# Tuning an antibody against a putative quinol monooxygenase

Our target was a putative bacterial quinol monooxygenase, possibly just one domain of it. The site was a mostly helical surface, bordered by strands and loops.

Target sequence: MSSDNQAITVLGQVRAKARHEADVRAGLQALIEPARLESGCISYEMFEDVEHTGSFYFVEEWESQSALHLHVKRLQPHMNKILPMLSQQLQISVIRPPE

Starting antibody Fv: VH: QVQLKESGPGLVAPSQSLSITCTVSGFSITDYDANWVRQPPEKGLEWLGMIEVDGSISYNSALKSRLSITKDNSKSQVFLKMNSLQTDDTARYYCAMYHYDYLTVYWGQGTLVTVSA VL: NIMMTQSPSSLAVSAGEKVTMSCKSSQSLYLLVYKKNDLAWYQQKPGQSPKLLIYWASNRASGVPDRFTGSGSGTDFTLTINSVQTEDLAVYYCHQDLDGTTFGGGTKLEIK

Computed backbone of the complex, before any changes:
Amino acid sequence: MSSDNQAITVLGQVRAKARHEADVRAGLQALIEPARLESGCISYEMFEDVEHTGSFYFVEEWESQSALHLHVKRLQPHMNKILPMLSQQLQISVIRPPE
Amino acid sequence: QVQLKESGPGLVAPSQSLSITCTVSGFSITDYDANWVRQPPEKGLEWLGMIEVDGSISYNSALKSRLSITKDNSKSQVFLKMNSLQTDDTARYYCAMYHYDYLTVYWGQGTLVTVSA
Amino acid sequence: NIMMTQSPSSLAVSAGEKVTMSCKSSQSLYLLVYKKNDLAWYQQKPGQSPKLLIYWASNRASGVPDRFTGSGSGTDFTLTINSVQTEDLAVYYCHQDLDGTTFGGGTKLEIK
Repeated sequence: MSSDNQAITVLGQVRAKARHEADVRAGLQALIEPARLESGCISYEMFEDVEHTGSFYFVEEWESQSALHLHVKRLQPHMNKILPMLSQQLQISVIRPPE
Repeated sequence: QVQLKESGPGLVAPSQSLSITCTVSGFSITDYDANWVRQPPEKGLEWLGMIEVDGSISYNSALKSRLSITKDNSKSQVFLKMNSLQTDDTARYYCAMYHYDYLTVYWGQGTLVTVSA
Repeated sequence: NIMMTQSPSSLAVSAGEKVTMSCKSSQSLYLLVYKKNDLAWYQQKPGQSPKLLIYWASNRASGVPDRFTGSGSGTDFTLTINSVQTEDLAVYYCHQDLDGTTFGGGTKLEIK
């Protein structure tokens, strides 16, 4: 098993349905401060695409895989409320520097 | 060699308390969610509670008032205490370790606890 | 807690037959970050501890034969045994660990 010492970067893209942009933005914004307070959260940032209203991006950094594990479990109930308002499947990638 | 071994009292009188220790060898428990599960004779698996990698604890809501789970990472041990036992608490009690990779799971052989007057 | 409902509670088939069993959860088990369902299937043979068969709803654990196939997503999941063998006599449990850890009631498989 690899060591659980390496920081992990997560990139997410969320696209709201027409007429749901404000609700999705508010729902996603509400996730930020709780996530930043979680053990092992290095950073948790949300962005909106300047050319496409309702397209949101997340850039997250976690200290370890175990920190991300706990966040993933805690996030799920909140995202379940948002999912019906999305126009496409979520795009989420767990990434690292290339070797 | 990976091993989980539950150690408990075997026989307990009604209204008394149960204490079980899960002792782990072959891996570090710090990367696992530690779970307690019981199985009454000829019945299904019932989750009792867990202690997560960050020390957060959750319990089966129907049993919460009677349960306490703790761990000692340095000794590779997880502890279950259950109060106010009744005969329907007779079961095999398992510890199960779930790694945060979602594919590595270890189960002990379980220890039988019989609650009888 | 997330409720897990399995059906049927028991069944008996002859060796070589195909078996299908169902598991339903009260909430979606699809983890958005991992793009996978947090649903596992366990096999418990008589007198033994539970053994992981399927993780992530459809991935066979190490050493599990090809005849075991997991499928489904969200709230509805299926375990299929394509050609049942006599050693498959067991109770099969579905399991989630998204919110607490809960098991279905089990499906008991008997071989005629």

Every structure and outcome you will meet was computed by prediction, and none was measured. Numbering runs sequentially along each chain, rather than by an antibody scheme. Each trial was built on the best design so far, the baseline, and compared with it.

## Asparagine in place of light-chain Leu98

We began in CDR-L3, where leucine rested against target Lys73 and Gln76. Set against the baseline, the asparagine variant was a weaker predicted binder. It had no reliable pose, so we can only suspect that the nonpolar contact mattered.

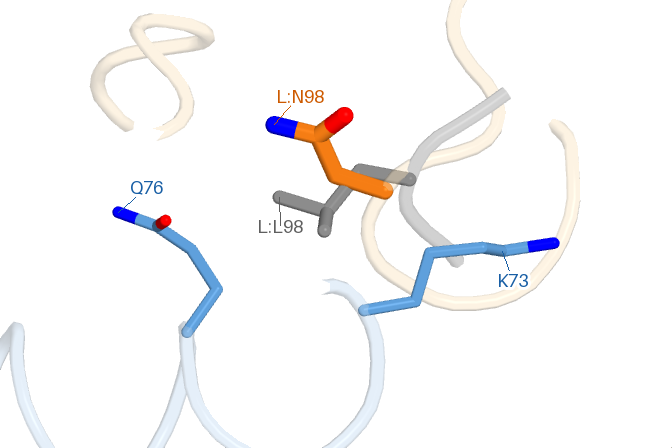
Light-chain position 98, with the old leucine in gray, the new asparagine in orange, and target Lys73 and Gln76 in blue. The close-ups each come from a single predicted structure, whose polar contacts are dashed; the text goes by what most predictions agree on, which may be fewer bonds.

## Tyrosine in place of light-chain Val33

This CDR-L1 valine touched target Val72 and Ile92. Tyrosine gave a tighter predicted binder and became the baseline. It kept those contacts, reached target Val10, Leu68 and Leu75, and hydrogen-bonded to Glu60 and His71. The ring probably filled a hydrophobic pocket while its hydroxyl found polar partners.

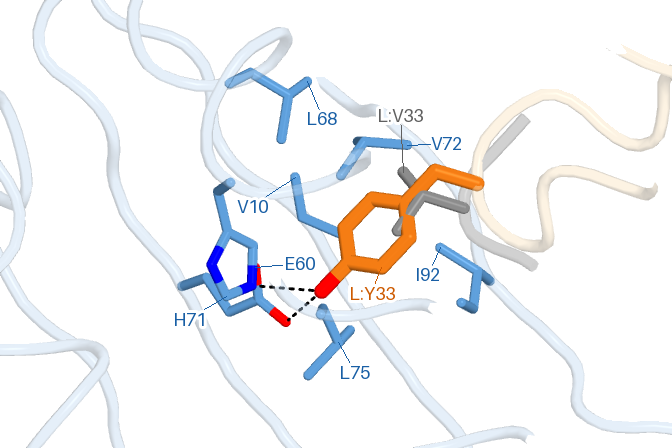
Tyrosine replacing light-chain Val33, among target Val10, Glu60, Leu68, His71, Val72, Leu75 and Ile92.

## Isoleucine in place of light-chain Asp97

Asp97, in CDR-L3, made a backbone hydrogen bond with target Lys73. With isoleucine, modelled binding appeared diminished. That bond vanished, along with hydrogen bonds elsewhere. A greasy side chain presumably suited the lysine's surroundings less than an acid did.

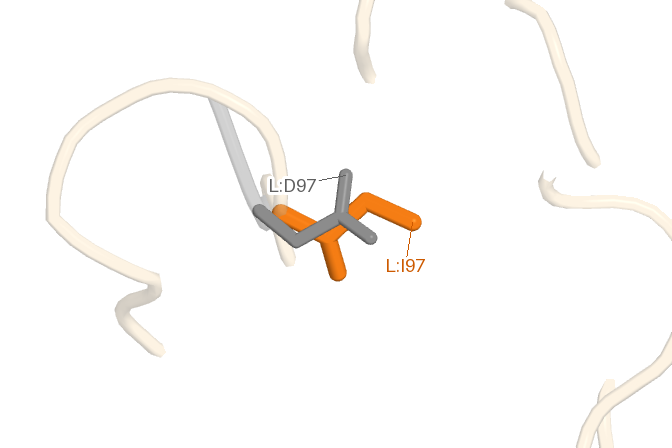
Isoleucine replacing light-chain Asp97, with no target residue near enough to draw.

## Alanine in place of heavy-chain Ser56, glutamate in place of light-chain Asp97

Ser56, in CDR-H2, hydrogen-bonded to target Arg74, while Asp97 held Lys73. Together, these substitutions would probably compromise binding. Glutamate preserved the backbone bond, but alanine only grazed the arginine. The missing hydroxyl is a plausible cause, though neither change was tested alone.

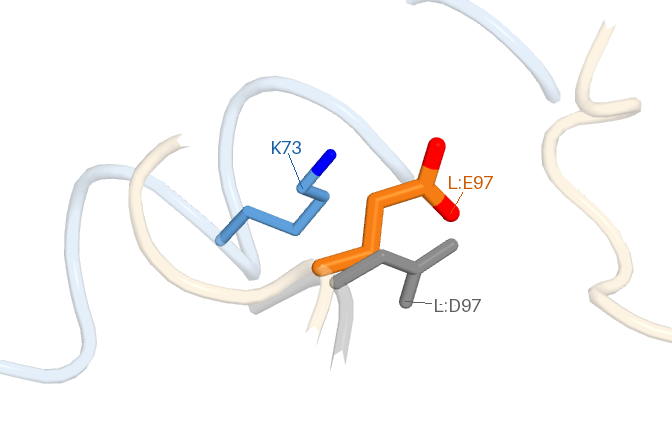
Glutamate replacing light-chain Asp97, beside target Lys73.

## Asparagines in place of heavy-chain Ser56 and light-chain Tyr30

Here the same serine changed alongside Tyr30 of CDR-L1, which had started with a backbone hydrogen bond to target Gln76. With both swapped, the antibody ended up a far weaker predicted binder. No dependable pose emerged, and we cannot divide the blame.

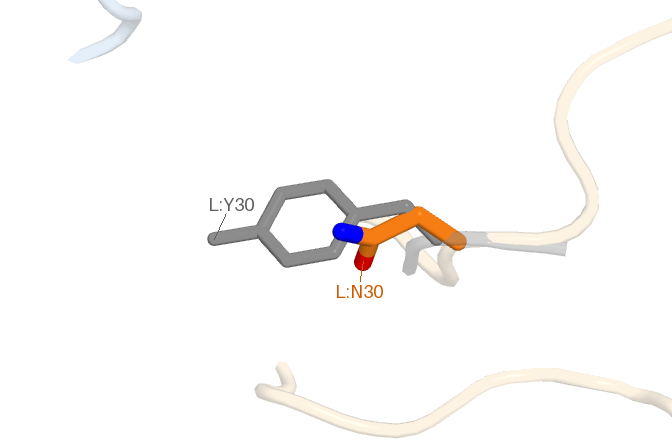
Asparagine replacing light-chain Tyr30, with no target residue in drawing range.

## Asparagine in place of light-chain Leu32

Leu32 made a backbone hydrogen bond with target Gln76 and lay against Met79, Leu83 and Leu90. The asparagine variant was a stronger predicted binder, and we carried it forward. It kept the backbone bond and the Leu83 contact, and added another hydrogen bond to Gln76. That pairing of amides apparently outweighed the reduced packing and the loss of heavy-chain bonds to target His69 and Lys73.

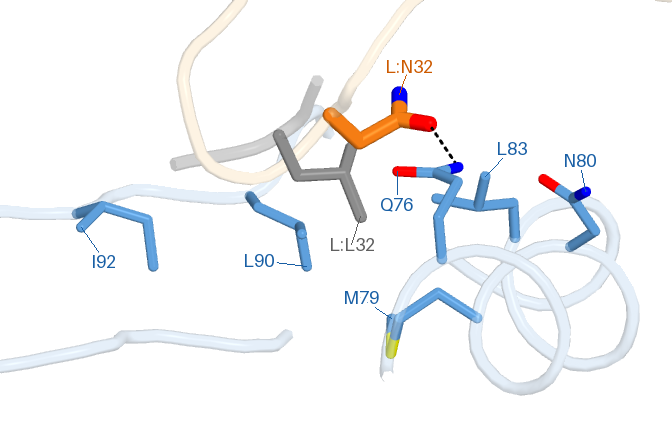
Asparagine replacing light-chain Leu32, near target Gln76, Met79, Asn80, Leu83, Leu90 and Ile92.

## Methionine in place of light-chain Asn32

Next came that same asparagine, anchored on target Gln76. Methionine gave a much looser predicted binder. It touched target Met79 and Leu90 but lost both bonds to Gln76, although light-chain Tyr30 picked up a backbone bond there. Since leucine and asparagine both held Gln76 from position 32, that attachment probably mattered more than hydrophobic contact.

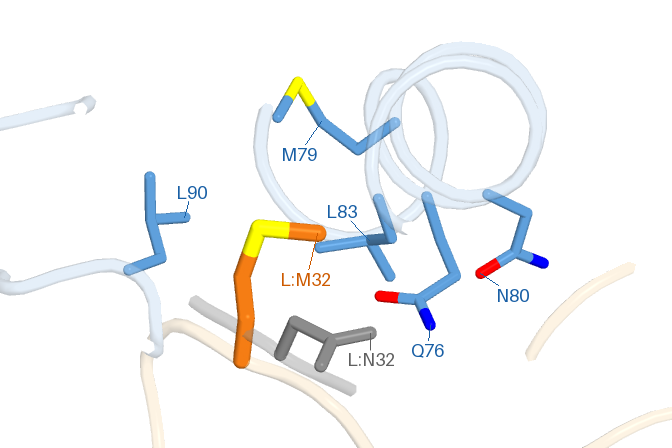
Methionine replacing light-chain Asn32, near target Gln76, Met79, Asn80, Leu83 and Leu90.

## Glutamate in place of heavy-chain Asp31

Over in CDR-H1, Asp31 sat close to another negative charge, target Asp4. With glutamate, modelled binding appeared unaffected, and the baseline stayed. The like charges remained neighbors, so presumably little had changed.

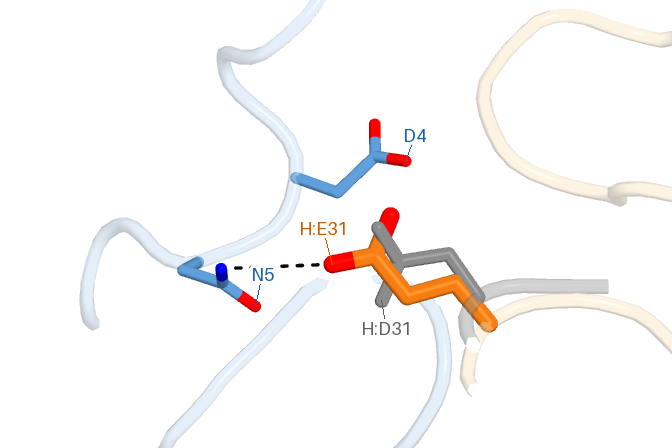
Glutamate replacing heavy-chain Asp31, near target Asp4 and Asn5.

## Proline in place of light-chain Tyr33

Back in the pocket, Tyr33 contacted target Val10, Leu68, Val72, Leu75 and Ile92 and hydrogen-bonded to Glu60. Proline would probably compromise binding severely. The model found no trustworthy pose. Proline lacks tyrosine's reach and may also have distorted the loop.

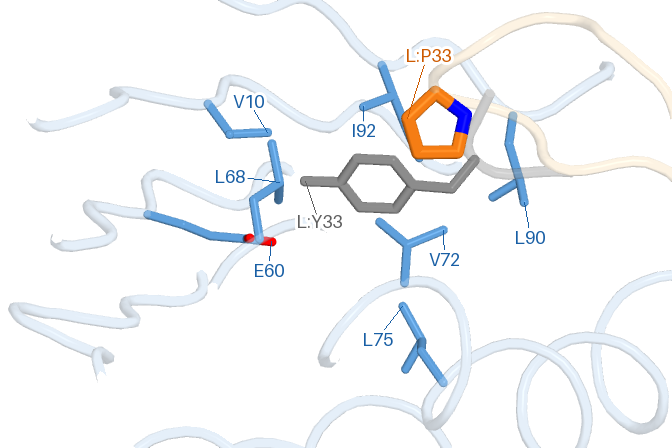
Proline replacing light-chain Tyr33, with target Val10, Glu60, Leu68, Val72, Leu75, Leu90 and Ile92.

## Serine in place of light-chain Tyr30

By now, Tyr30 only brushed target Gln76. Swapping in serine left a weaker predicted binder. Serine brushed Gln76 too, so the contacts do not explain the result.

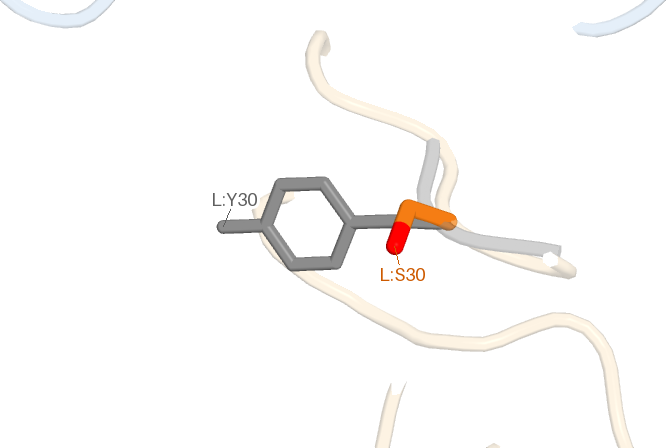
Serine replacing light-chain Tyr30, with no target residue close enough to show.

## Aspartate in place of light-chain Tyr33

Again, the tyrosine spanned the pocket from target Ile92 to Glu60. The aspartate variant was a far weaker predicted binder, touching only target Val72 and Ile92. It likely left the pocket underfilled while bringing a charge among nonpolar residues and near another acid.

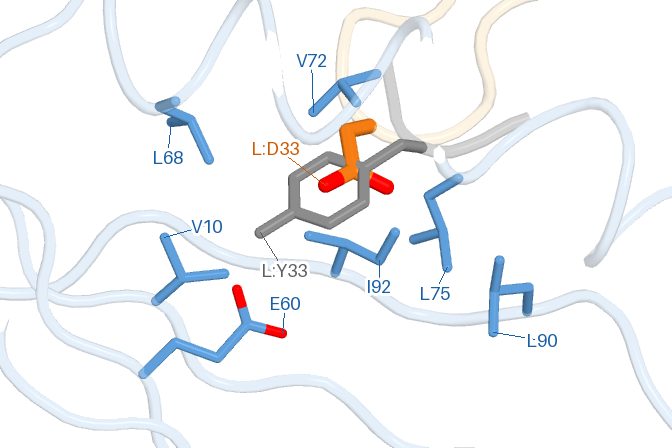
Aspartate replacing light-chain Tyr33, with target Val10, Glu60, Leu68, Val72, Leu75, Leu90 and Ile92.

## Phenylalanine in place of light-chain Tyr34

The neighboring tyrosine lay against target His69 and Val72 and hydrogen-bonded to the histidine. Phenylalanine gave a tighter predicted binder, our new baseline. The bond went, but the ring kept both contacts and added target Leu68, while light-chain Tyr33 gained packing against target Glu60. Shedding the hydroxyl perhaps let the ring settle more snugly on the helix.

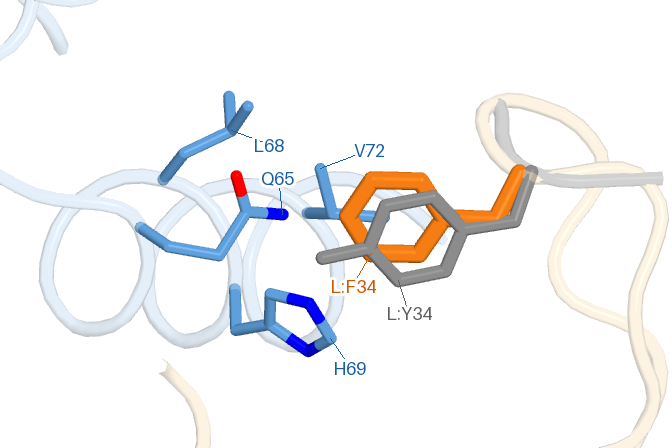
Phenylalanine replacing light-chain Tyr34, beside target Gln65, Leu68, His69 and Val72.

## Proline in place of light-chain Leu31, threonine in place of light-chain Asn32

Leu31 leaned on target Val72 and Gln76, and Asn32 bonded to Gln76. With both substitutions, modelled binding appeared greatly diminished, and the pose was uncertain. Either could have disturbed the loop's hold on Gln76.

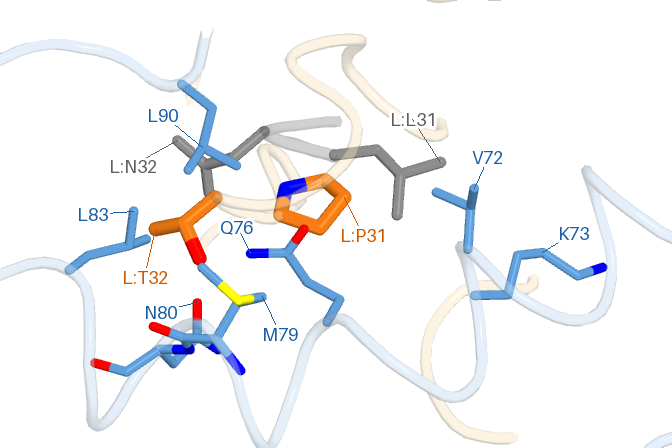
Proline and threonine replacing light-chain Leu31 and Asn32, overlaid on the earlier pose with target Val72, Lys73, Gln76, Met79, Asn80, Leu83 and Leu90.

## Glycine in place of heavy-chain Asp31

Asp31 still sat near target Asp4. Glycine would probably leave binding untouched, so the baseline stood. It removed the like-charge pairing and merely skimmed target Ser66, suggesting that the repulsion had cost little.

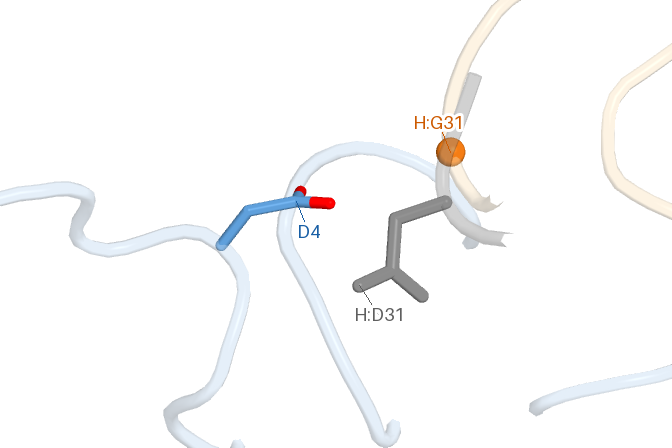
Glycine replacing heavy-chain Asp31, near target Asp4.

## Leucine in place of heavy-chain Ser58, glutamate in place of light-chain Asp38

Ser58, in CDR-H2, had no consistent target contact, and Asp38, in CDR-L1, scarcely reached target Lys73. With both swapped, the antibody ended up a stronger predicted binder, and we kept the pair. Leucine made no lasting contact either, while glutamate hydrogen-bonded to target His69. Its extra length may have helped, but neither substitution was isolated.

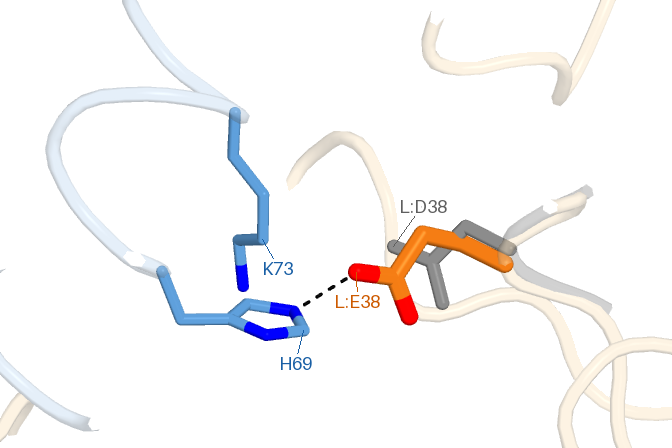
Glutamate replacing light-chain Asp38, beside target His69 and Lys73.

## The design and its target

That last variant was the best overall, predicted to bind far better than the start, with a confidently modelled interface. It carried heavy-chain Leu58 and light-chain Asn32, Tyr33, Phe34 and Glu38.

Final sequence: VH: QVQLKESGPGLVAPSQSLSITCTVSGFSITDYDANWVRQPPEKGLEWLGMIEVDGSILYNSALKSRLSITKDNSKSQVFLKMNSLQTDDTARYYCAMYHYDYLTVYWGQGTLVTVSA VL: NIMMTQSPSSLAVSAGEKVTMSCKSSQSLYLNYFKKNELAWYQQKPGQSPKLLIYWASNRASGVPDRFTGSGSGTDFTLTINSVQTEDLAVYYCHQDLDGTTFGGGTKLEIK

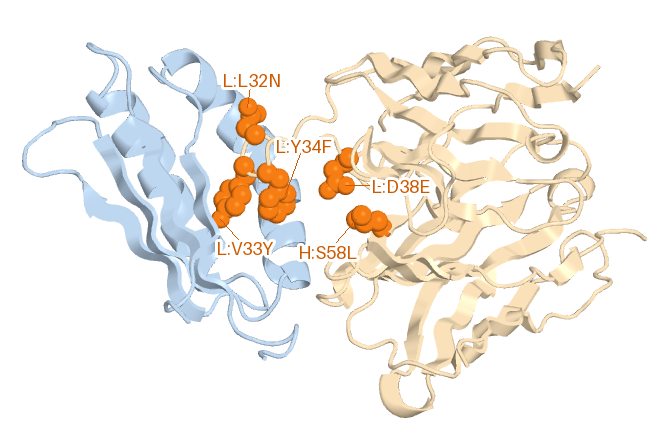
The final complex, with the target pale blue, the antibody pale orange and the substituted side chains as orange spheres.

So what did this target want? The predictions favored light-chain Tyr33 filling the hydrophobic pocket and bonding to target Glu60, with a nonpolar ring at 34 against target Leu68, His69 and Val72. Target Gln76 was best served by an amide at light-chain 32, flanked by Leu31.

The target's basic residues were met by polar partners: light-chain Asp97 and heavy-chain Tyr100 at Lys73, and heavy-chain Glu52, Asp54 and Ser56 at Arg74. Heavy-chain Asp101 bonded to the backbone of target Gln65 and Ser66. Of these, only Asp97 was varied alone. Light-chain Glu38, reaching target His69, was favored together with heavy-chain Leu58, while heavy-chain 31 tolerated both replacements.

In the light chain, the predictions argued against proline or aspartate at 33, methionine at 32, isoleucine at 97, asparagine at 98 and serine at 30, even though Tyr30 hardly met the target.